# A helical minibinder against an asterid glutaredoxin domain

The binder covered a surface of the target, a glutaredoxin domain-containing protein from asterids, formed mainly by a serine-rich loop, the helix that follows it, and another helix near the C-terminus. Every structure and every effect on binding described here came from computer prediction, and none was measured.

Target sequence: MVIVTRLVANKAVVIFSKSSCCICHSIRTLICSFGANPTVYELDEHPDGQLIERELKALGCKPCIPSVFIGQELIGGANEIMSMHLRGHLVPMLIKERAIWL

Starting binder sequence: AEEEKFVAAFEDFFEFAKELKKEAPTARQYRQIFRLLSKAAFELFEKKVKNARLYRRLRRKFKALYEKYKKEIDELLA

Predicted starting complex, target first:
């Protein structure tokens, strides 16, 4: 958890991704569409990518990408983000964590 | 090999998008989100593929998959 904790520190939204992952980019685009500015780590291009994947798996991320953190808390992967959005909870959370404002 | 990587990514994406039916209660919501997510996936492919022949072949495959899944969604929501 050491690397992931450091990478999400002081950032409102963090997305762990891979450069060829269509689902990852769709989730990023959705979050950006609300005005957020997510920090995106491409694990296939990151020098510590394999260590990061191991830490994400230890947190229960299956698959490890995408993995989305809002307010330094793990929200989940693509299914969890879409469920939250379609239930009307994603935008309020982004506001609460100051990732966007009205 | 590069083509196969993109085709697999397209199929993974459309399978994910199809499974969202479980979460979207209205036809309008589902169509809107399907278009938004598909557009984003297409944008990634356009950024990653530089070879013109490969681009045209992959674009055709993506469009065919998009139309296939859009038709399936429209039929399910009719």
């Amino acid at each position: 958890m050491v690397i992931v904790t450091r990478l999400v520190a002081n950032k409102a939204v963090v997305i762990f991704s891979k450069s060829s992952c269509c689902i990852c980019h769709s989730i990023r685009t959705l979050i950006c569409s609300f005005g957020a500015n997510p920090t995106v780590y491409e694990l296939d291009e990151h020098p510590d990518g394999q260590l990061i994947e191991r830490e994400l798996k230890a947190l229960g991320c299956k698959p490890c990408i995408p993995s989305v953190f809002i307010g330094q808390e793990l929200i989940g992967g693509a299914n969890e983000i879409m469920s939250m959005h379609l239930r009307g909870h994603l935008v309020p959370m982004l506001i609460k964590e100051r990732a966007i404002w009205l | 090999a590069e083509e196969e990587k993109f085709v697999a990514a397209f199929e993974d994406f459309f399978e994910f998008a199809k499974e969202l039916k479980k979460e979207a209660p209205t036809a309008r919501q589902y169509r809107q989100i399907f278009r938004l997510l598909s557009k984003a996936a297409f944008e990634l492919f356009e950024k990653k593929v530089k070879n013109a022949r490969l681009y045209r072949r992959l674009r055709r495959k993506f469009k065919a998959l998009y139309e296939k899944y859009k038709k399936e969604i429209d039929e399910l929501l009719a």

At the start, the binder's first helix laid F13, F16 and L20 across a patch made of target C22, I23, A78 and M82. Its second helix brought L37, A40, A41 and L44 against the target stretch from S20 to T29. Each variant carried one or more replacements in the binder and was compared with the baseline, the best design up to that point.

## The helical face around target M82

Q29->P made a far poorer predicted binder. The glutamine had only grazed target L86, yet with proline the complex had no reliable modelled arrangement. Proline cannot donate a backbone hydrogen bond, so it probably disturbed the binder's second helix.

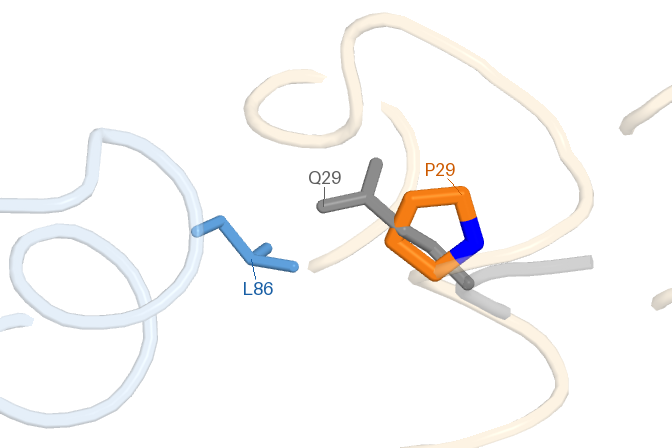
Q29->P beside target L86, with the old side chain in gray, the new one in orange and target residues in blue. Only one of the repeated predictions is pictured each time, with dashes for its possible hydrogen bonds; only those that persist from model to model count as bonds in the text.

With F13->H, Q29->M and A41->I together, predicted affinity was much lower. H13 kept target I23 but lost C22, M29 settled against target H85 and L86, and I41 still met C22. Binder L37 lost its contacts with target S26, and binder L44 left target S20. New packing appeared elsewhere, suggesting a shifted fit, but no single replacement could be blamed.

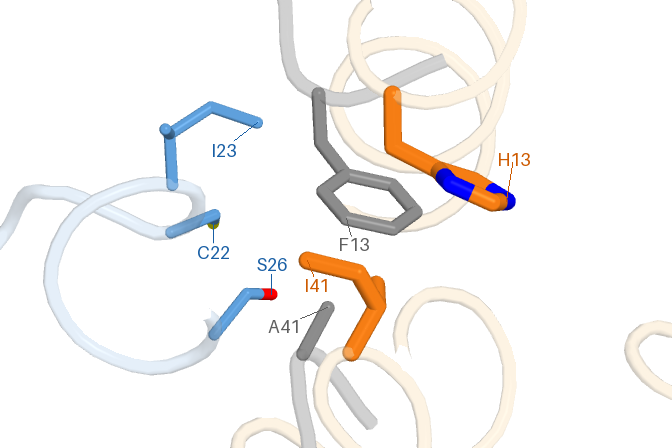
F13->H and A41->I with target C22, I23 and S26.

Pairing E23->K with L37->F lowered predicted affinity. K23 preserved the hydrogen bond to target S83 and also reached N79. F37 retained leucine's contacts with target S26 and M82 and added I27. These contacts did not account for the decline.

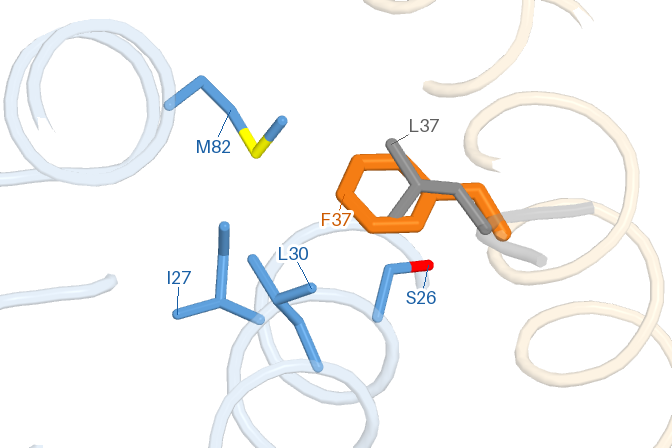
L37->F among target S26, I27, L30 and M82.

The combination of A8->R, E23->K and L37->F was a much poorer predicted binder. Position 8 had no lasting target contact before or after, and K23 still bonded to target S83. F37 now reached target L30, while binder A40 came away from target S26, possibly because the larger ring altered how the helices sat together.

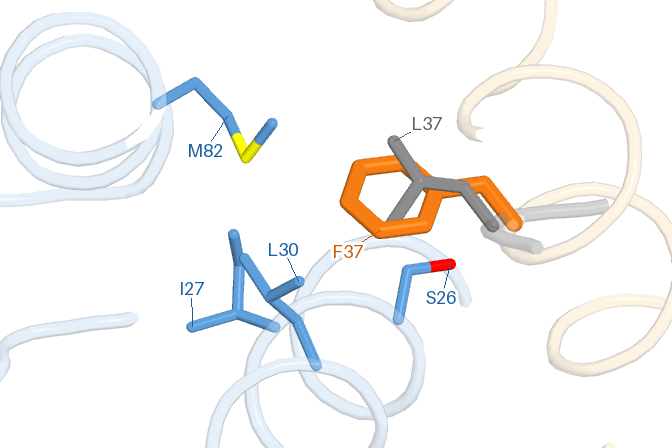
L37->F in this variant, with target S26, I27, L30 and M82.

## The S20 loop and the neighbouring helix

A9->S gave a better predicted binder and became the baseline. Alanine had scarcely reached target S20 and C22, whereas serine hydrogen-bonded to the backbone of both. Binder K5 and F6 also gained packing against S20. A small hydroxyl seemed well suited to the exposed backbone where the target's loop turns into a helix.

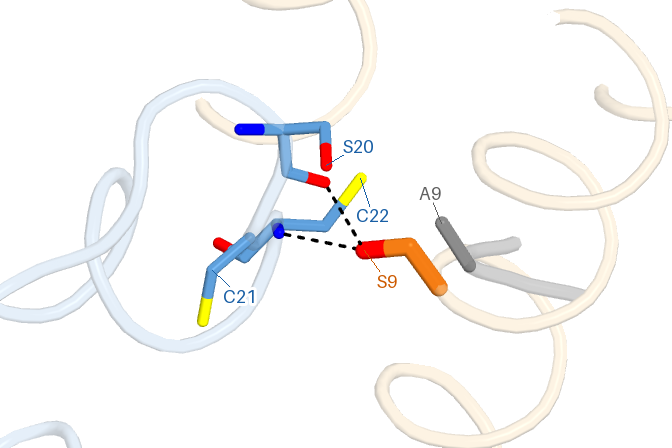
A9->S next to target S20, C21 and C22.

On its own, L37->F left predicted affinity far lower. The ring kept the contacts with target S26 and M82 and added L30, while binder Q29 and E33's starting counterpart, I33, gained packing on target L86. Lost contacts were therefore no explanation. The likelier inference was that a rigid aromatic ring fitted less well than leucine between the target's helices.

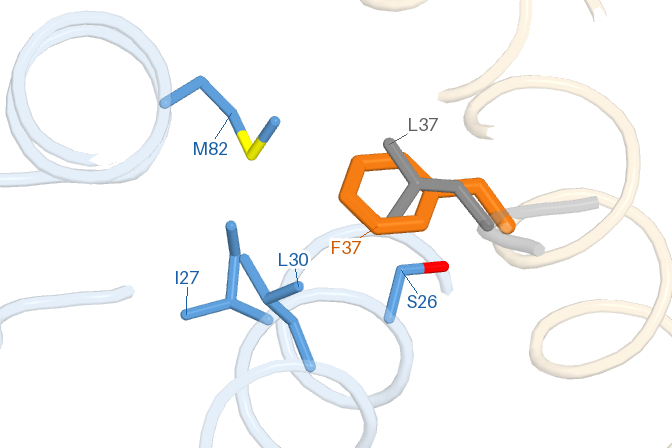
The single replacement L37->F with target S26, I27, L30 and M82.

A8->R alone left predicted affinity essentially unchanged, and was not kept. Neither side chain made steady contact with the target, so the arginine was unlikely to have been the main problem in the earlier combination.

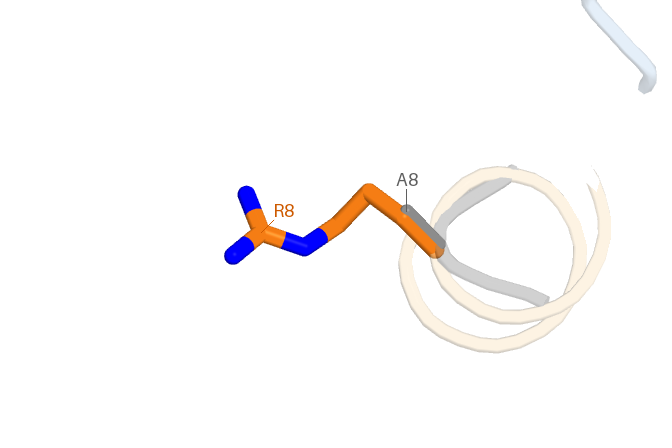
A8->R, with no target residue close enough to be drawn.

K5->R, E19->K and K48->R together raised predicted affinity, and all three were carried forward. R5 touched target S20 more lightly than lysine had, and position 19 stayed out of contact. K48 had simply rested on target S19, but R48 also hydrogen-bonded to its backbone and formed salt bridges with target E42 and E45. Arginine's broad, positively charged tip suits such an acidic patch, making it the most plausible contributor, although it was not tested alone.

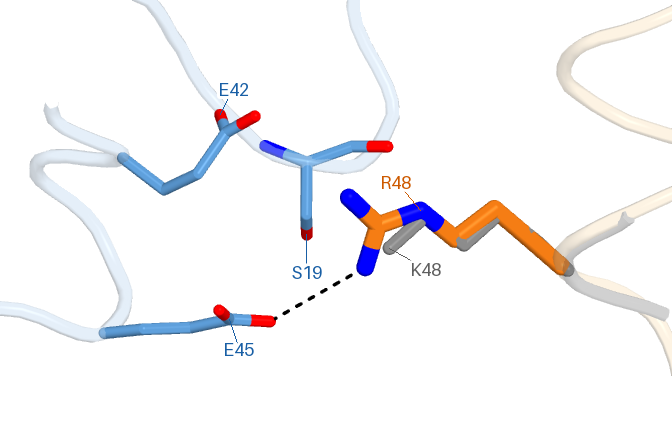
K48->R with target S19, E42 and E45.

## The hydrophobic patch and the acidic edge

Predicted affinity was lower with L20->F. Leucine had lain against target M82, and phenylalanine spread onto N79 and L86 as well. The contacts offered no clear cause, though the ring may have been too bulky for this spot.

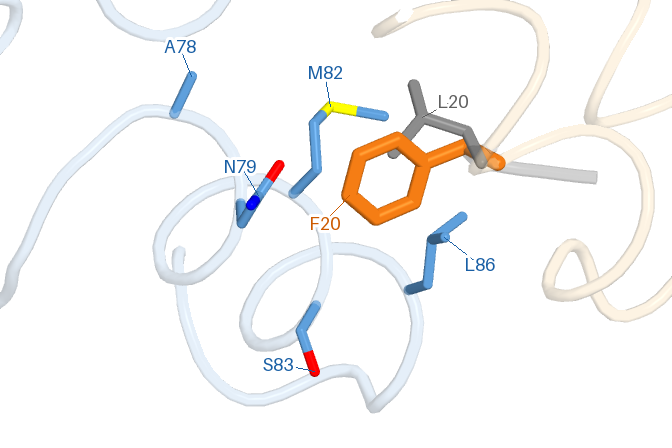
L20->F near target A78, N79, M82, S83 and L86.

L36->V, L37->F and L44->R produced a far poorer predicted binder. V36 lost leucine's contact with target L30, which F37 now touched. R44 gave up packing on target S20, C21 and C22 for backbone hydrogen bonds to K18 and S19 and a salt bridge with E42, but it also approached the like-charged target R28. Since L37->F had been very costly alone, the result said little about the other two.

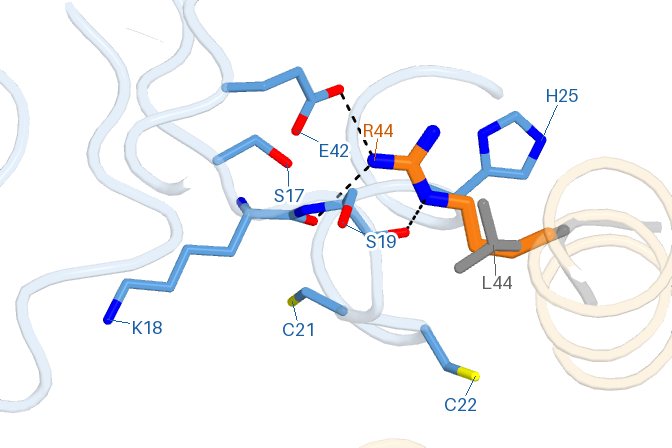
L44->R with target S17, K18, S19, C21, C22, H25 and E42.

F16->Y was a poorer predicted binder. Phenylalanine had nestled against target I23, A78, N79 and M82. Tyrosine gained a hydrogen bond to the A78 backbone but lost M82, suggesting that the polar bond did not repay the hydrophobic packing given up.

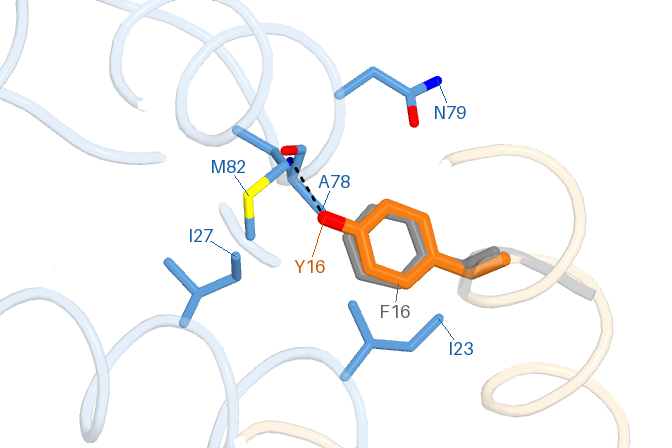
F16->Y among target I23, I27, A78, N79 and M82.

Predicted affinity fell steeply with R5->S and R48->L. S5 no longer reached target S20, and binder F6 lost it too. L48 lay against S20 but could not reproduce arginine's hydrogen bond to target S19 or its salt bridges with E42 and E45. This supported a role for R48, without separating it from the change at position 5.

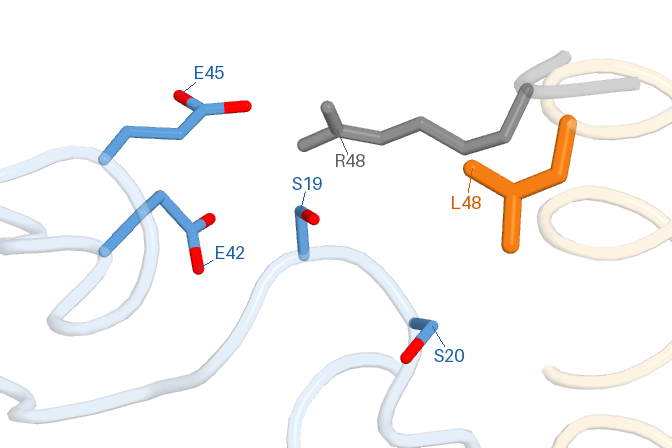
R48->L with target S19, S20, E42 and E45.

Combining D12->S, E23->D and L37->M gave a poorer predicted binder. Position 12 remained at the fringe of target I23, and M37 reproduced leucine's contacts with target S26 and M82. The shorter D23 exchanged packing on target S83 for a salt bridge with target R87. Which change mattered was unresolved.

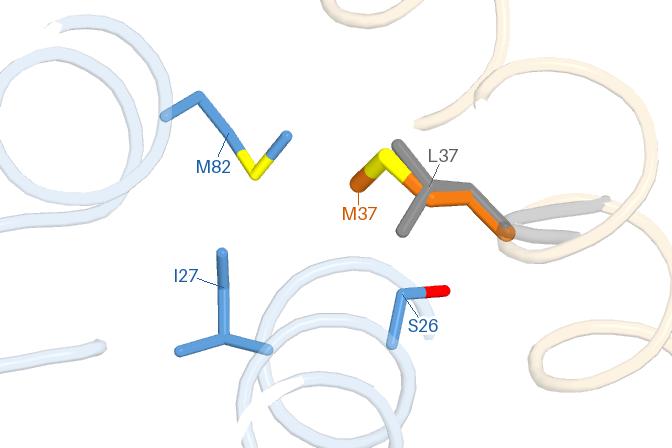
L37->M with target S26, I27 and M82.

## Target H85 and the centre of the interface

With A1->S and I33->E, predicted affinity was higher, and this variant became the baseline. The terminal residue stayed clear of the target. I33 had leaned on target M82, whereas E33 hydrogen-bonded to H85 and packed against L86. Binder A41 also gained a backbone hydrogen bond to target S26. Glutamate offers a polar tip on a nonpolar stem, which may have suited this mixed edge, though its effect was not isolated.

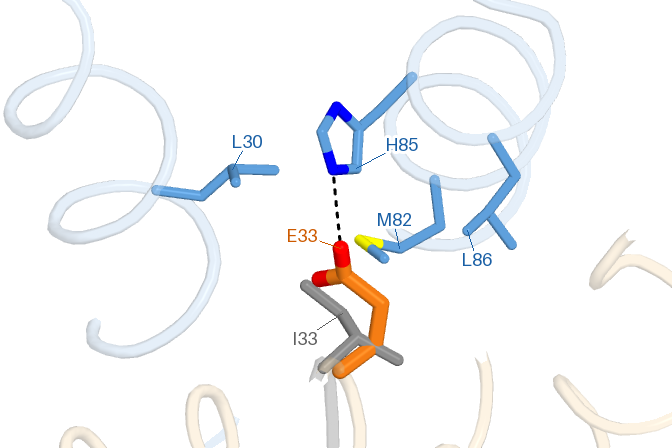
I33->E near target L30, M82, H85 and L86.

D12->M, F13->I and F16->H made a much poorer predicted binder, for which no dependable complex emerged. D12 had been marginal, but the phenylalanines had together covered target C22, I23, A78, N79 and M82. Losing both from that patch was the likely cause, although there were no reliable new contacts to examine.

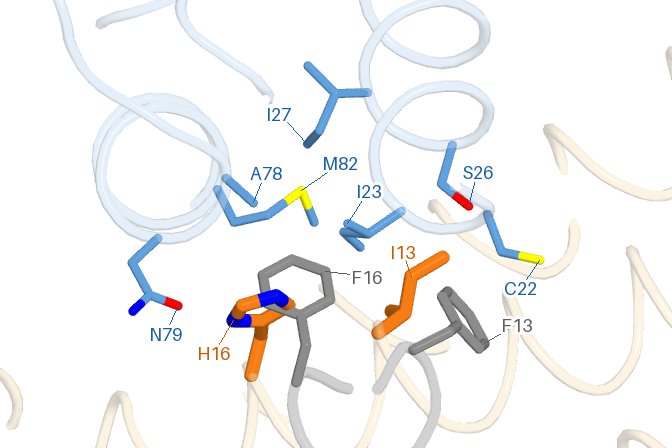
F16->H and F13->I with target C22, I23, S26, I27, A78, N79 and M82.

Predicted affinity was far lower with L37->F and A40->G. F37 added target I27 to leucine's contacts, while G40 only brushed target H25 and S26, where alanine had packed on S26 and T29. Binder Q29 also lost target L86. Glycine tends to loosen helices, but the phenylalanine could have explained the drop by itself.

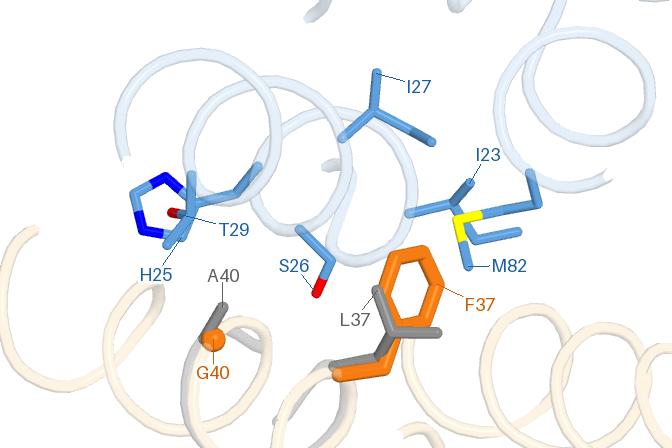
L37->F and A40->G with target I23, H25, S26, I27, T29 and M82.

## The binder's second helix along target H25 and S26

F45->V was a better predicted binder and was carried forward. Neither residue had a steady target contact, so the interface did not explain the gain. An indirect effect on packing within the binder was one possibility.

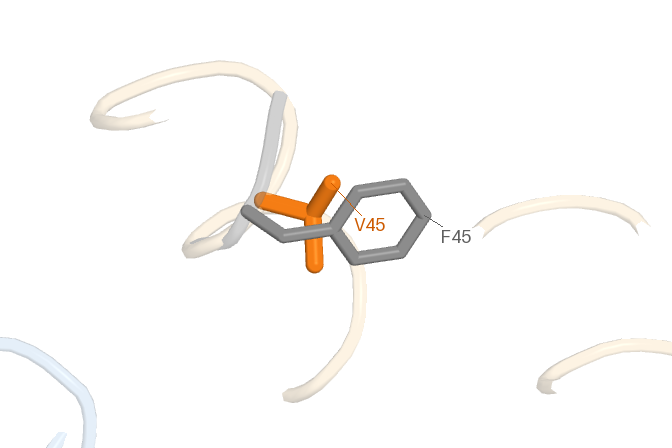
F45->V, with no target residue near enough to be shown.

A40->S made little difference to predicted affinity, and alanine was retained. Serine kept the packing on target S26 and T29 and added a hydrogen bond to S26, but binder L37 stopped packing against that residue. The changes may have offset each other.

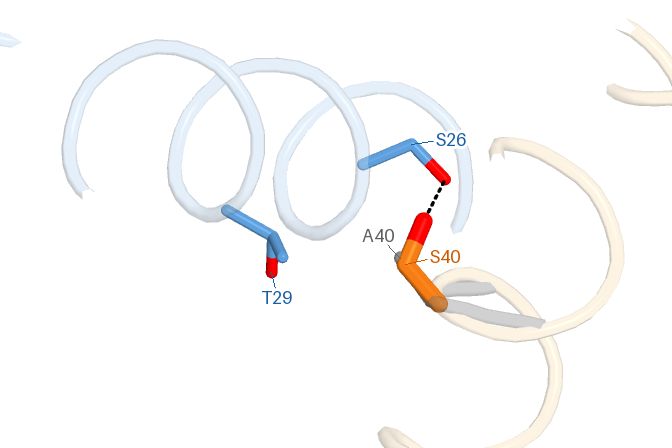
A40->S beside target S26 and T29.

L44->R alone gave about the same predicted affinity, so the baseline kept leucine. Arginine still packed on target S20, C22 and H25, and added hydrogen bonds to S17 and the backbone of K18, S19 and C21, plus a salt bridge with E42. The cost of stripping water from these polar groups may have cancelled their benefit.

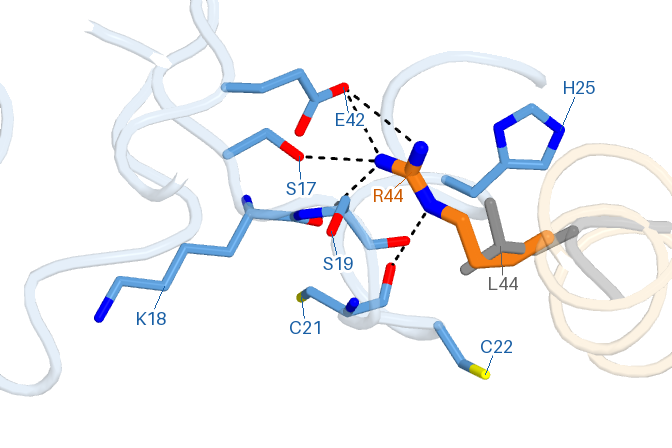
The single replacement L44->R with target S17, K18, S19, C21, C22, H25 and E42.

## What the predictions favor on this surface

The best design carried A1->S, K5->R, A9->S, E19->K, I33->E, F45->V and K48->R. It was a far better predicted binder than the start, with a confidently modelled interface.

Final binder sequence: SEEERFVASFEDFFEFAKKLKKEAPTARQYRQEFRLLSKAAFELVEKRVKNARLYRRLRRKFKALYEKYKKEIDELLA

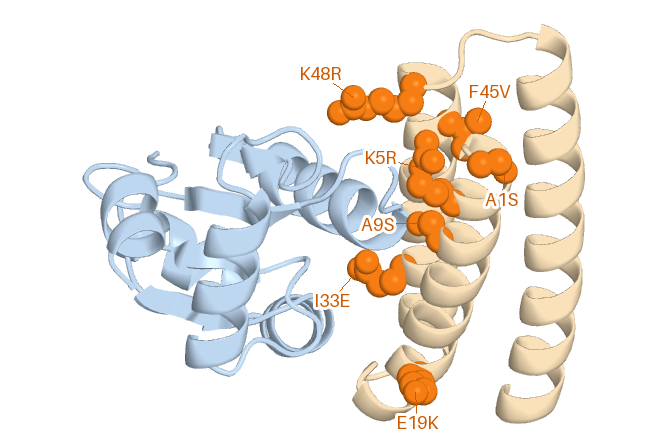
The whole final complex, with the target in pale blue, the binder in pale orange and side chains that differ from the start as orange spheres.

The predictions favored a hydrophobic centre over target I23, S26, A78 and M82, with phenylalanine at binder 16 and leucine at 20 and 37. Phenylalanine at 13 also belonged to this centre, though it was only replaced alongside other residues. Binder 40 accepted alanine or serine against target S26 and T29, and binder 44 accepted leucine or arginine beside target C22 and H25.

Around that centre, they favored polar side chains with specific partners: serine at binder 9 for the backbone of target S20 and C22, arginine at 48 for target E42 and E45, and glutamate at 33 for target H85. Of these, only the serine was tested alone. Away from the contact surface, valine was preferred to phenylalanine at binder 45.

The changes to avoid were proline at binder 29, phenylalanine at 20 or 37, tyrosine at 16 and, on evidence from combined replacements, removal of R48 or of the F13 and F16 pair. Extra contacts were not enough in themselves: predicted affinity often stayed level or fell when a larger side chain touched more of the target.